Interviewer: Which surface of the target does the binder cover?

Designer: A stretch of beta strands and the neighbouring loops on a Micrococcales protein of peptidase inhibitor family I36. The 89-residue minibinder pairs its first strand with a target strand and rests its second helix nearby. Nothing here is measured: all structures and effects come from a prediction model.

Interviewer: The target sequence, possibly one domain of the protein, is: MKLLKRSLVALLASGLVAMTGTTSASAATGDCASGYACVWEHPQFGGRYFGTAKSKAALTSLINVASSAAANGASCRYTRFYDDRTLNNEPSGSYFTLYSKQLMGSNYRDPDLRNGAGLDGAGRNFDDTIEGVWFTGC

The starting binder is: VIVFRELLKRGLRVLQDSNGRIAFLVEKLNADAEEYEGSSNSVIIAVKDTERAKAIVEEAEKNGLKAQIIGKTLEGYPKIEVDLRPLLQ

What does p.Gly38Leu do to the binder?

Designer: It is predicted to weaken binding greatly. Binder Gly38, in the first strand, makes a backbone hydrogen bond with target Tyr49. With leucine, no reliable complex emerges. The pairing may leave no room for a side chain, or need glycine's flexibility.

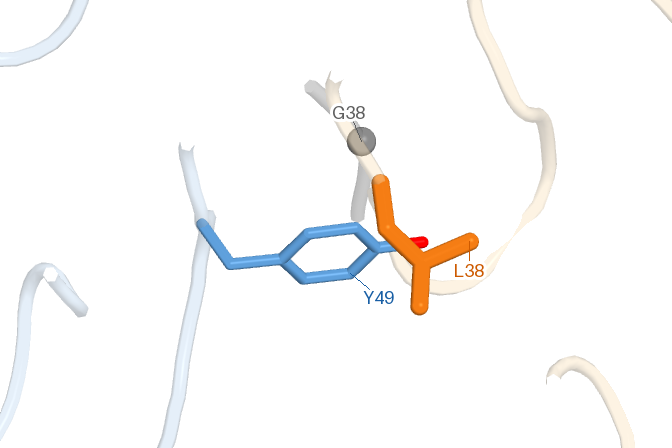
The edit p.Gly38Leu by target Tyr49, with the old residue gray, the new orange and target residues blue. Throughout, dashed lines are the polar contacts of just the one model drawn; the description keeps to bonds found in a majority of the models.

Interviewer: And next door, p.Glu37Ile?

Designer: Predicted binding is much weaker. Binder Glu37 lies against target Phe50 and Ser61 and hydrogen-bonds to that serine. Isoleucine's side chain cannot make this bond, which may be why the model finds no convincing placement.

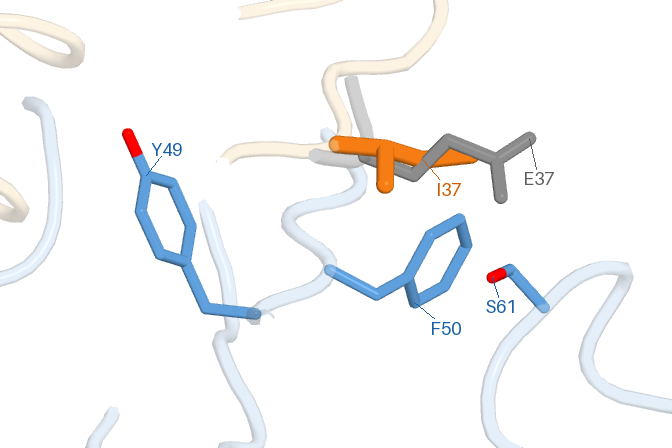
The edit p.Glu37Ile near target Tyr49, Phe50 and Ser61.

Interviewer: What about p.Ala33Val?

Designer: That is predicted to strengthen binding, and becomes the working design. In the loop before the binder's first strand, alanine offers only a backbone hydrogen bond to target Tyr36. Valine keeps it and also presses against the tyrosine, plausibly burying more nonpolar surface. The binder shifts, and its Ser39 gains a backbone hydrogen bond to target Tyr49.

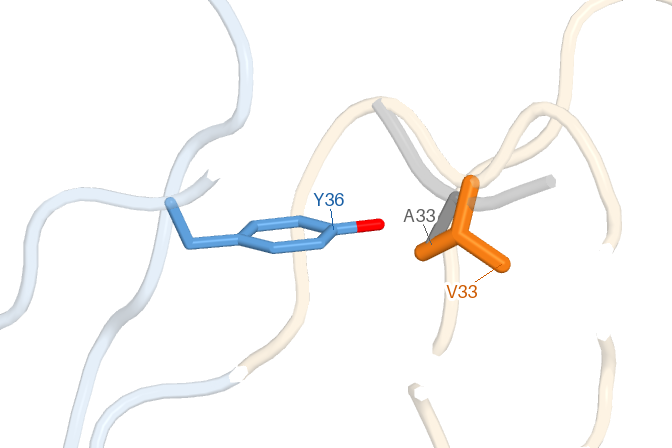
The edit p.Ala33Val beside target Tyr36.

Interviewer: How does p.Val14Ile + p.Glu27Trp + p.Glu34Asp compare with that?

Designer: Binding is predicted to weaken sharply, leaving no dependable pose. Binder Val14, in the first helix, has no lasting target contact. Glu27, in the second, rests on target Ala33 and Ser34 and hydrogen-bonds to the serine's backbone. Binder Glu34 pairs its backbone with target Ala53 and forms a salt bridge with Lys54. Tryptophan might crowd the site, or aspartate fall short of the lysine, but this variant cannot separate the edits.

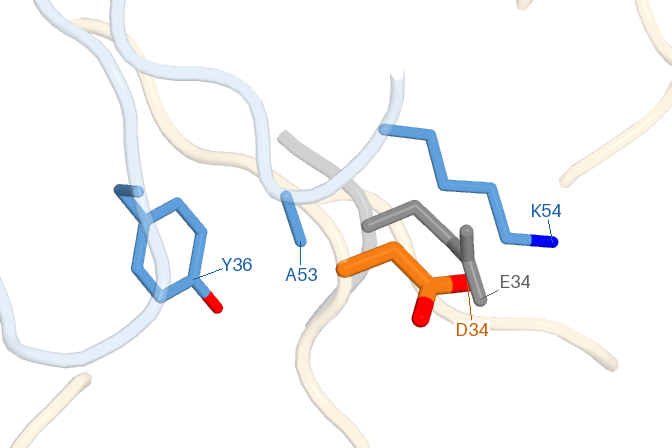
The edit p.Glu34Asp near target Tyr36, Ala53 and Lys54.

Interviewer: And p.Val14Ser + p.Asn19Gln + p.Ser39Tyr?

Designer: Together they strengthen predicted binding, so all three enter the working design. Binder position 14 still makes no regular contact. Asn19, in the second helix, touches target Trp40 and hydrogen-bonds to it and to the Phe45 backbone. The longer glutamine keeps those contacts, reaches Ala28 and Tyr49, and bonds to the Gly30 and Asp31 backbones.

Binder Tyr39 trades serine's backbone bond to target Tyr49 for packing against Arg48. As the pose moves, binder Gly20 gains a backbone bond to target Asp31, while binder Glu37 leaves target Phe50. Glutamine's reach is an appealing explanation, but no edit can take sole credit.

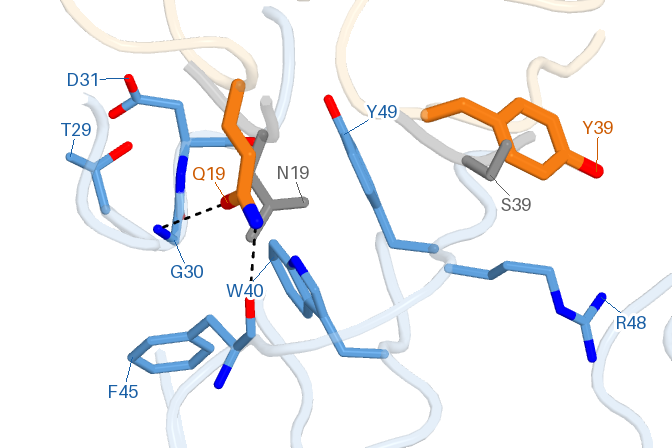
The edits p.Asn19Gln + p.Ser39Tyr among target Gly30, Asp31, Trp40, Phe45, Arg48 and Tyr49.

Interviewer: What happens with p.Val43Ala?

Designer: The model predicts far weaker binding and cannot place the binder with confidence. Val43, in the binder's second strand, has no persistent target contact, so the interface offers no explanation. Valine suits strands and may support the fold.

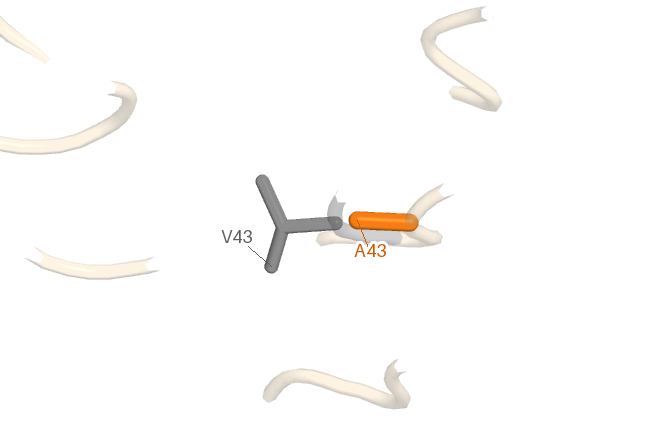
The edit p.Val43Ala, with no target residue close enough to draw.

Interviewer: Take p.Asp17Leu + p.Tyr39Ser + p.Glu75Asp.

Designer: This variant is predicted to weaken binding. Binder loop residue Asp17 touches and hydrogen-bonds to target Thr29, whereas leucine only grazes Ser26. Binder Ser39 recovers its backbone bond to target Tyr49 but gives up Arg48. In another binder loop, Asp75 retains the salt bridge to target Lys56 but loses contact with Thr60. Binder Gln19 also slips off target Tyr49. Any of these losses could contribute.

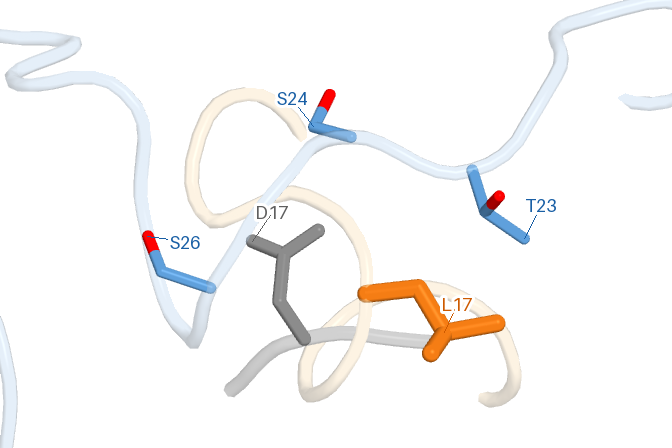
The edit p.Asp17Leu near target Thr23, Ser24 and Ser26.

Interviewer: What does p.Glu61Arg bring?

Designer: Stronger predicted binding, and the working design takes it on. Neither side chain, in the binder's third helix, holds a contact with the target. The pose adjusts and binder Tyr39 gains packing against target Gly47, but the contacts don't show why reversing this charge helps.

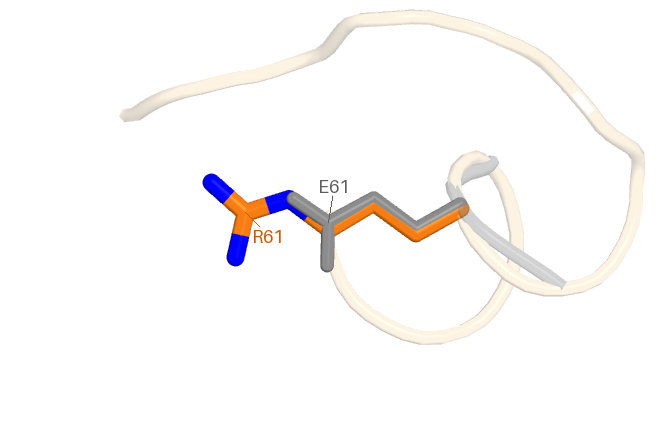
The edit p.Glu61Arg, with no target residue within drawing range.

Interviewer: And p.Ser40Thr + p.Asp83Ser + p.Arg85Phe?

Designer: They are predicted to weaken binding. These binder positions, in a loop, the fourth strand and the fourth helix, make no sustained target contact before or after. Binder Tyr39 loses target Gly47, while binder Gln19 and Ile22 each gain a contact. The cause remains unclear.

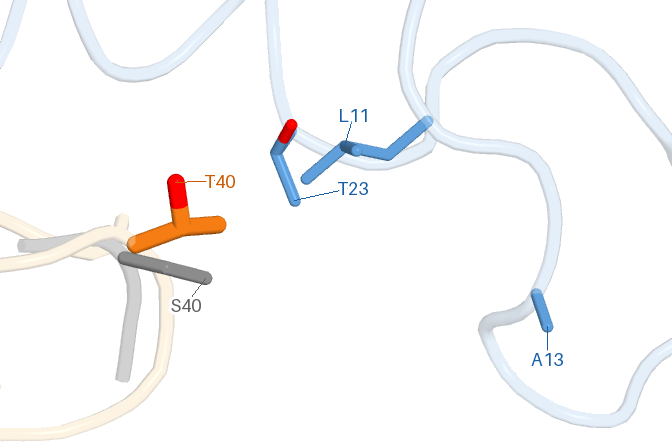
The edit p.Ser40Thr near target Leu11, Ala13 and Thr23.

Interviewer: How does p.Ala23Val fare?

Designer: It greatly weakens predicted binding. Ala23, on the binder's second helix, sits against target Ala33. Valine touches Asp31 as well, but the pose shifts and two hydrogen bonds disappear: binder Gln19 to target Gly30, and binder Gly20 to target Asp31. The extra bulk probably levers the helix off this loop.

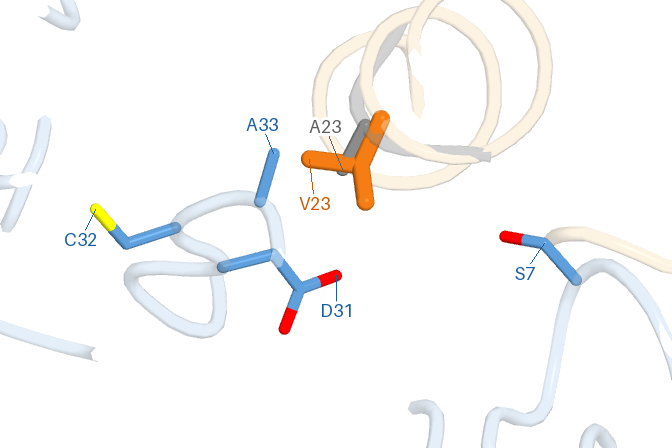
The edit p.Ala23Val by target Asp31, Cys32 and Ala33.

Interviewer: What about p.Asp17Asn?

Designer: Predicted binding is essentially unchanged, so the working design keeps aspartate. Asparagine preserves the packing and hydrogen bond with target Thr29 and removes a negative charge near target Asp31. That repulsion apparently costs little.

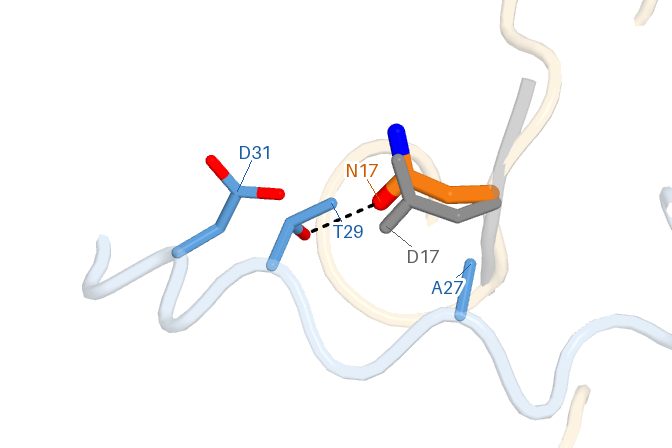
The edit p.Asp17Asn near target Ala27, Thr29 and Asp31.

Interviewer: And p.Phe4Trp + p.Glu34Asp + p.Arg52Met?

Designer: A large weakening is predicted, with no trustworthy complex. Binder helix residues Phe4 and Arg52 have no stable target contacts, whereas Glu34 pairs with target Ala53 and both leans on and salt-bridges Lys54. Both variants containing p.Glu34Asp fare badly, casting suspicion on the shorter side chain, though neither isolates it.

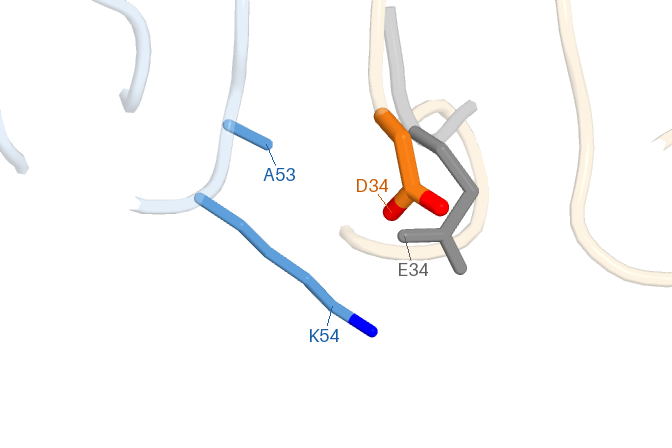
The edit p.Glu34Asp beside target Ala53 and Lys54.

Interviewer: What is the effect of p.Asp32Tyr?

Designer: It is predicted to weaken binding severely. Binder Asp32 has no consistent target contact, yet with tyrosine the pose becomes uncertain. Contacts don't account for this; perhaps aspartate shapes the loop leading into the pairing strand.

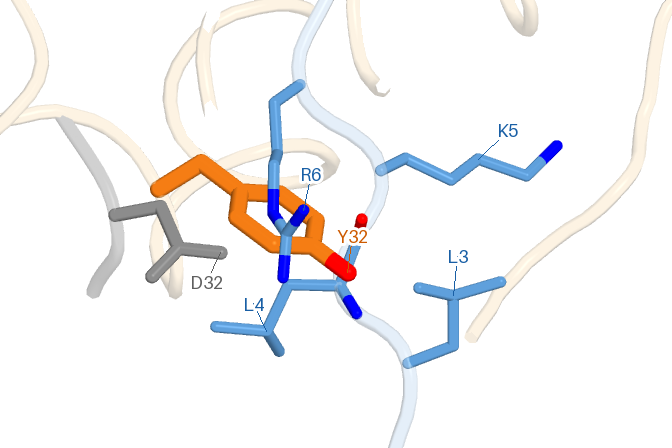
The edit p.Asp32Tyr near target Leu3, Leu4, Lys5 and Arg6.

Interviewer: And p.Ile22Ala?

Designer: Predicted binding weakens. Ile22, in the binder's second helix, only brushes target Tyr49. Alanine settles against it, but in the shifted pose binder Asp17 stops packing against target Thr29, and binder Gly20 loses its bond to target Asp31. Isoleucine may keep the helix aligned with that loop.

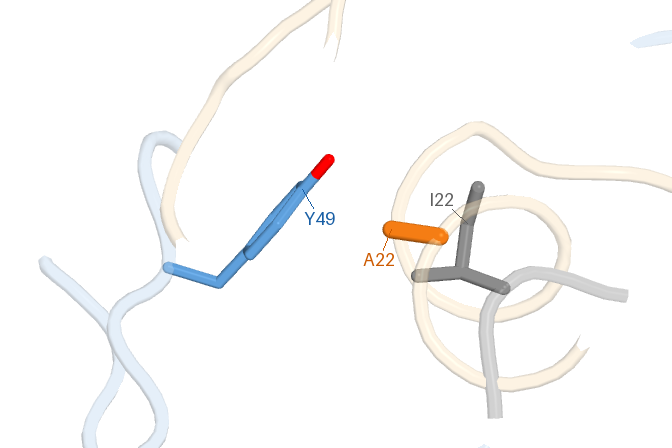
The edit p.Ile22Ala beside target Tyr49.

Interviewer: What about p.Leu25Ile, in the same helix?

Designer: It too is predicted to weaken binding. Neither residue keeps a target contact. The binder moves, its Ile22 meeting target Tyr49 and its Tyr39 leaving target Gly47. The reason is uncertain, though beta-branched isoleucine generally suits helices less well than leucine.

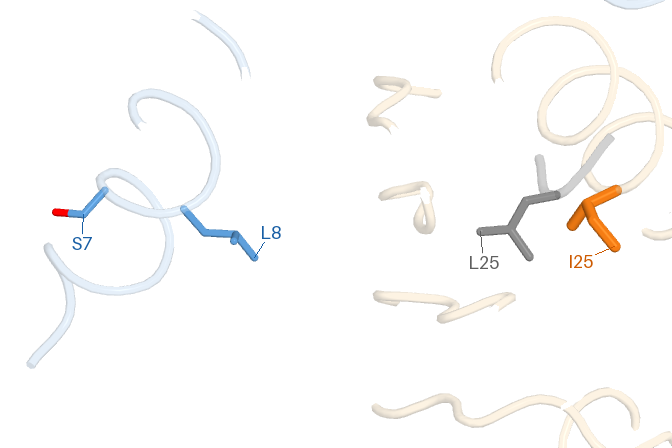
The edit p.Leu25Ile near target Ser7 and Leu8.

Interviewer: And p.Asp17Asn + p.Gly20Ala + p.Ala31Glu?

Designer: They leave predicted binding about the same and are not carried forward. Binder Asn17 holds target Thr29, binder Ala20 preserves the backbone bond to target Asp31, and binder loop position 31 stays unengaged. Binder Gln19 gains a bond to the target Asp31 backbone, while binder Tyr39 loses target Gly47.

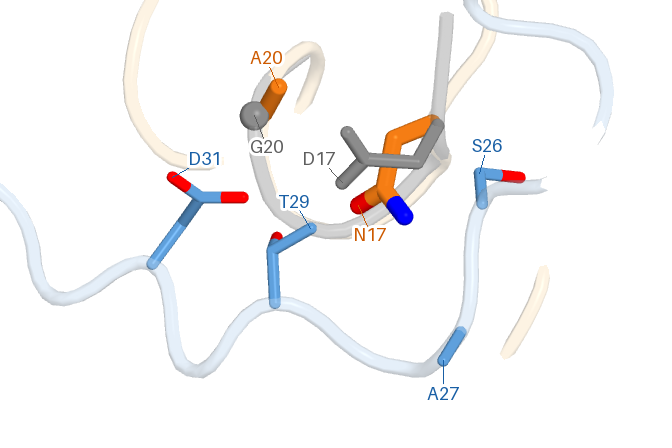
The edits p.Asp17Asn + p.Gly20Ala near target Ser26, Ala27, Thr29 and Asp31.

Interviewer: Which design comes out best overall?

Designer: The one carrying p.Val14Ser + p.Asn19Gln + p.Ala33Val + p.Ser39Tyr + p.Glu61Arg. It is predicted to bind far more strongly than the start, with a confidently modelled interface.

Its sequence is: VIVFRELLKRGLRSLQDSQGRIAFLVEKLNADVEEYEGYSNSVIIAVKDTERAKAIVEEARKNGLKAQIIGKTLEGYPKIEVDLRPLLQ

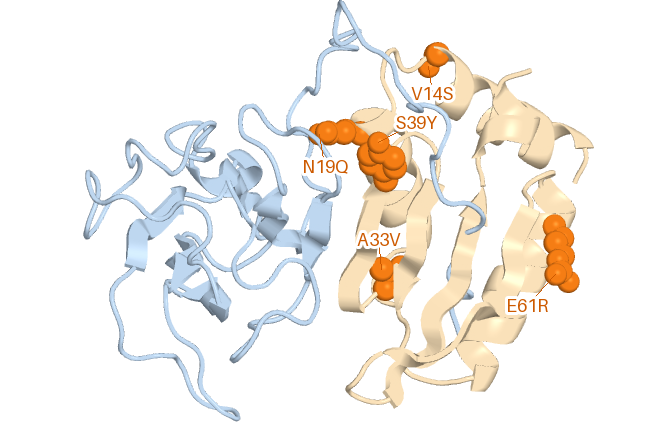
The whole final complex, target pale blue and binder pale orange, with side chains that differ from the start as orange spheres.

Interviewer: So what does this target want from a binder?

Designer: The predictions favor a strand whose Glu34, Tyr36 and Gly38 pair with the backbones of target Ala53, Gly51 and Tyr49. Binder Glu34, Glu35 and Glu75 supply negative charge for target Lys54 and Lys56, and binder Glu37 a polar partner for target Ser61. At the strand's ends, the favored design has nonpolar Val33 against target Tyr36 and aromatic Tyr39 over target Gly47 and Arg48.

Along the target loop, it has aspartate at binder position 17, where asparagine serves equally, a long amide at 19 reaching target Trp40 and nearby backbone, and small residues at 20 and 23.

The predictions argue against enlarging binder Gly38 or Ala23, putting isoleucine at 37, trimming Ile22 and, less certainly, shortening Glu34. They also favor keeping binder Leu25, Asp32, Val43 and Arg61, which matter without steadily touching the target.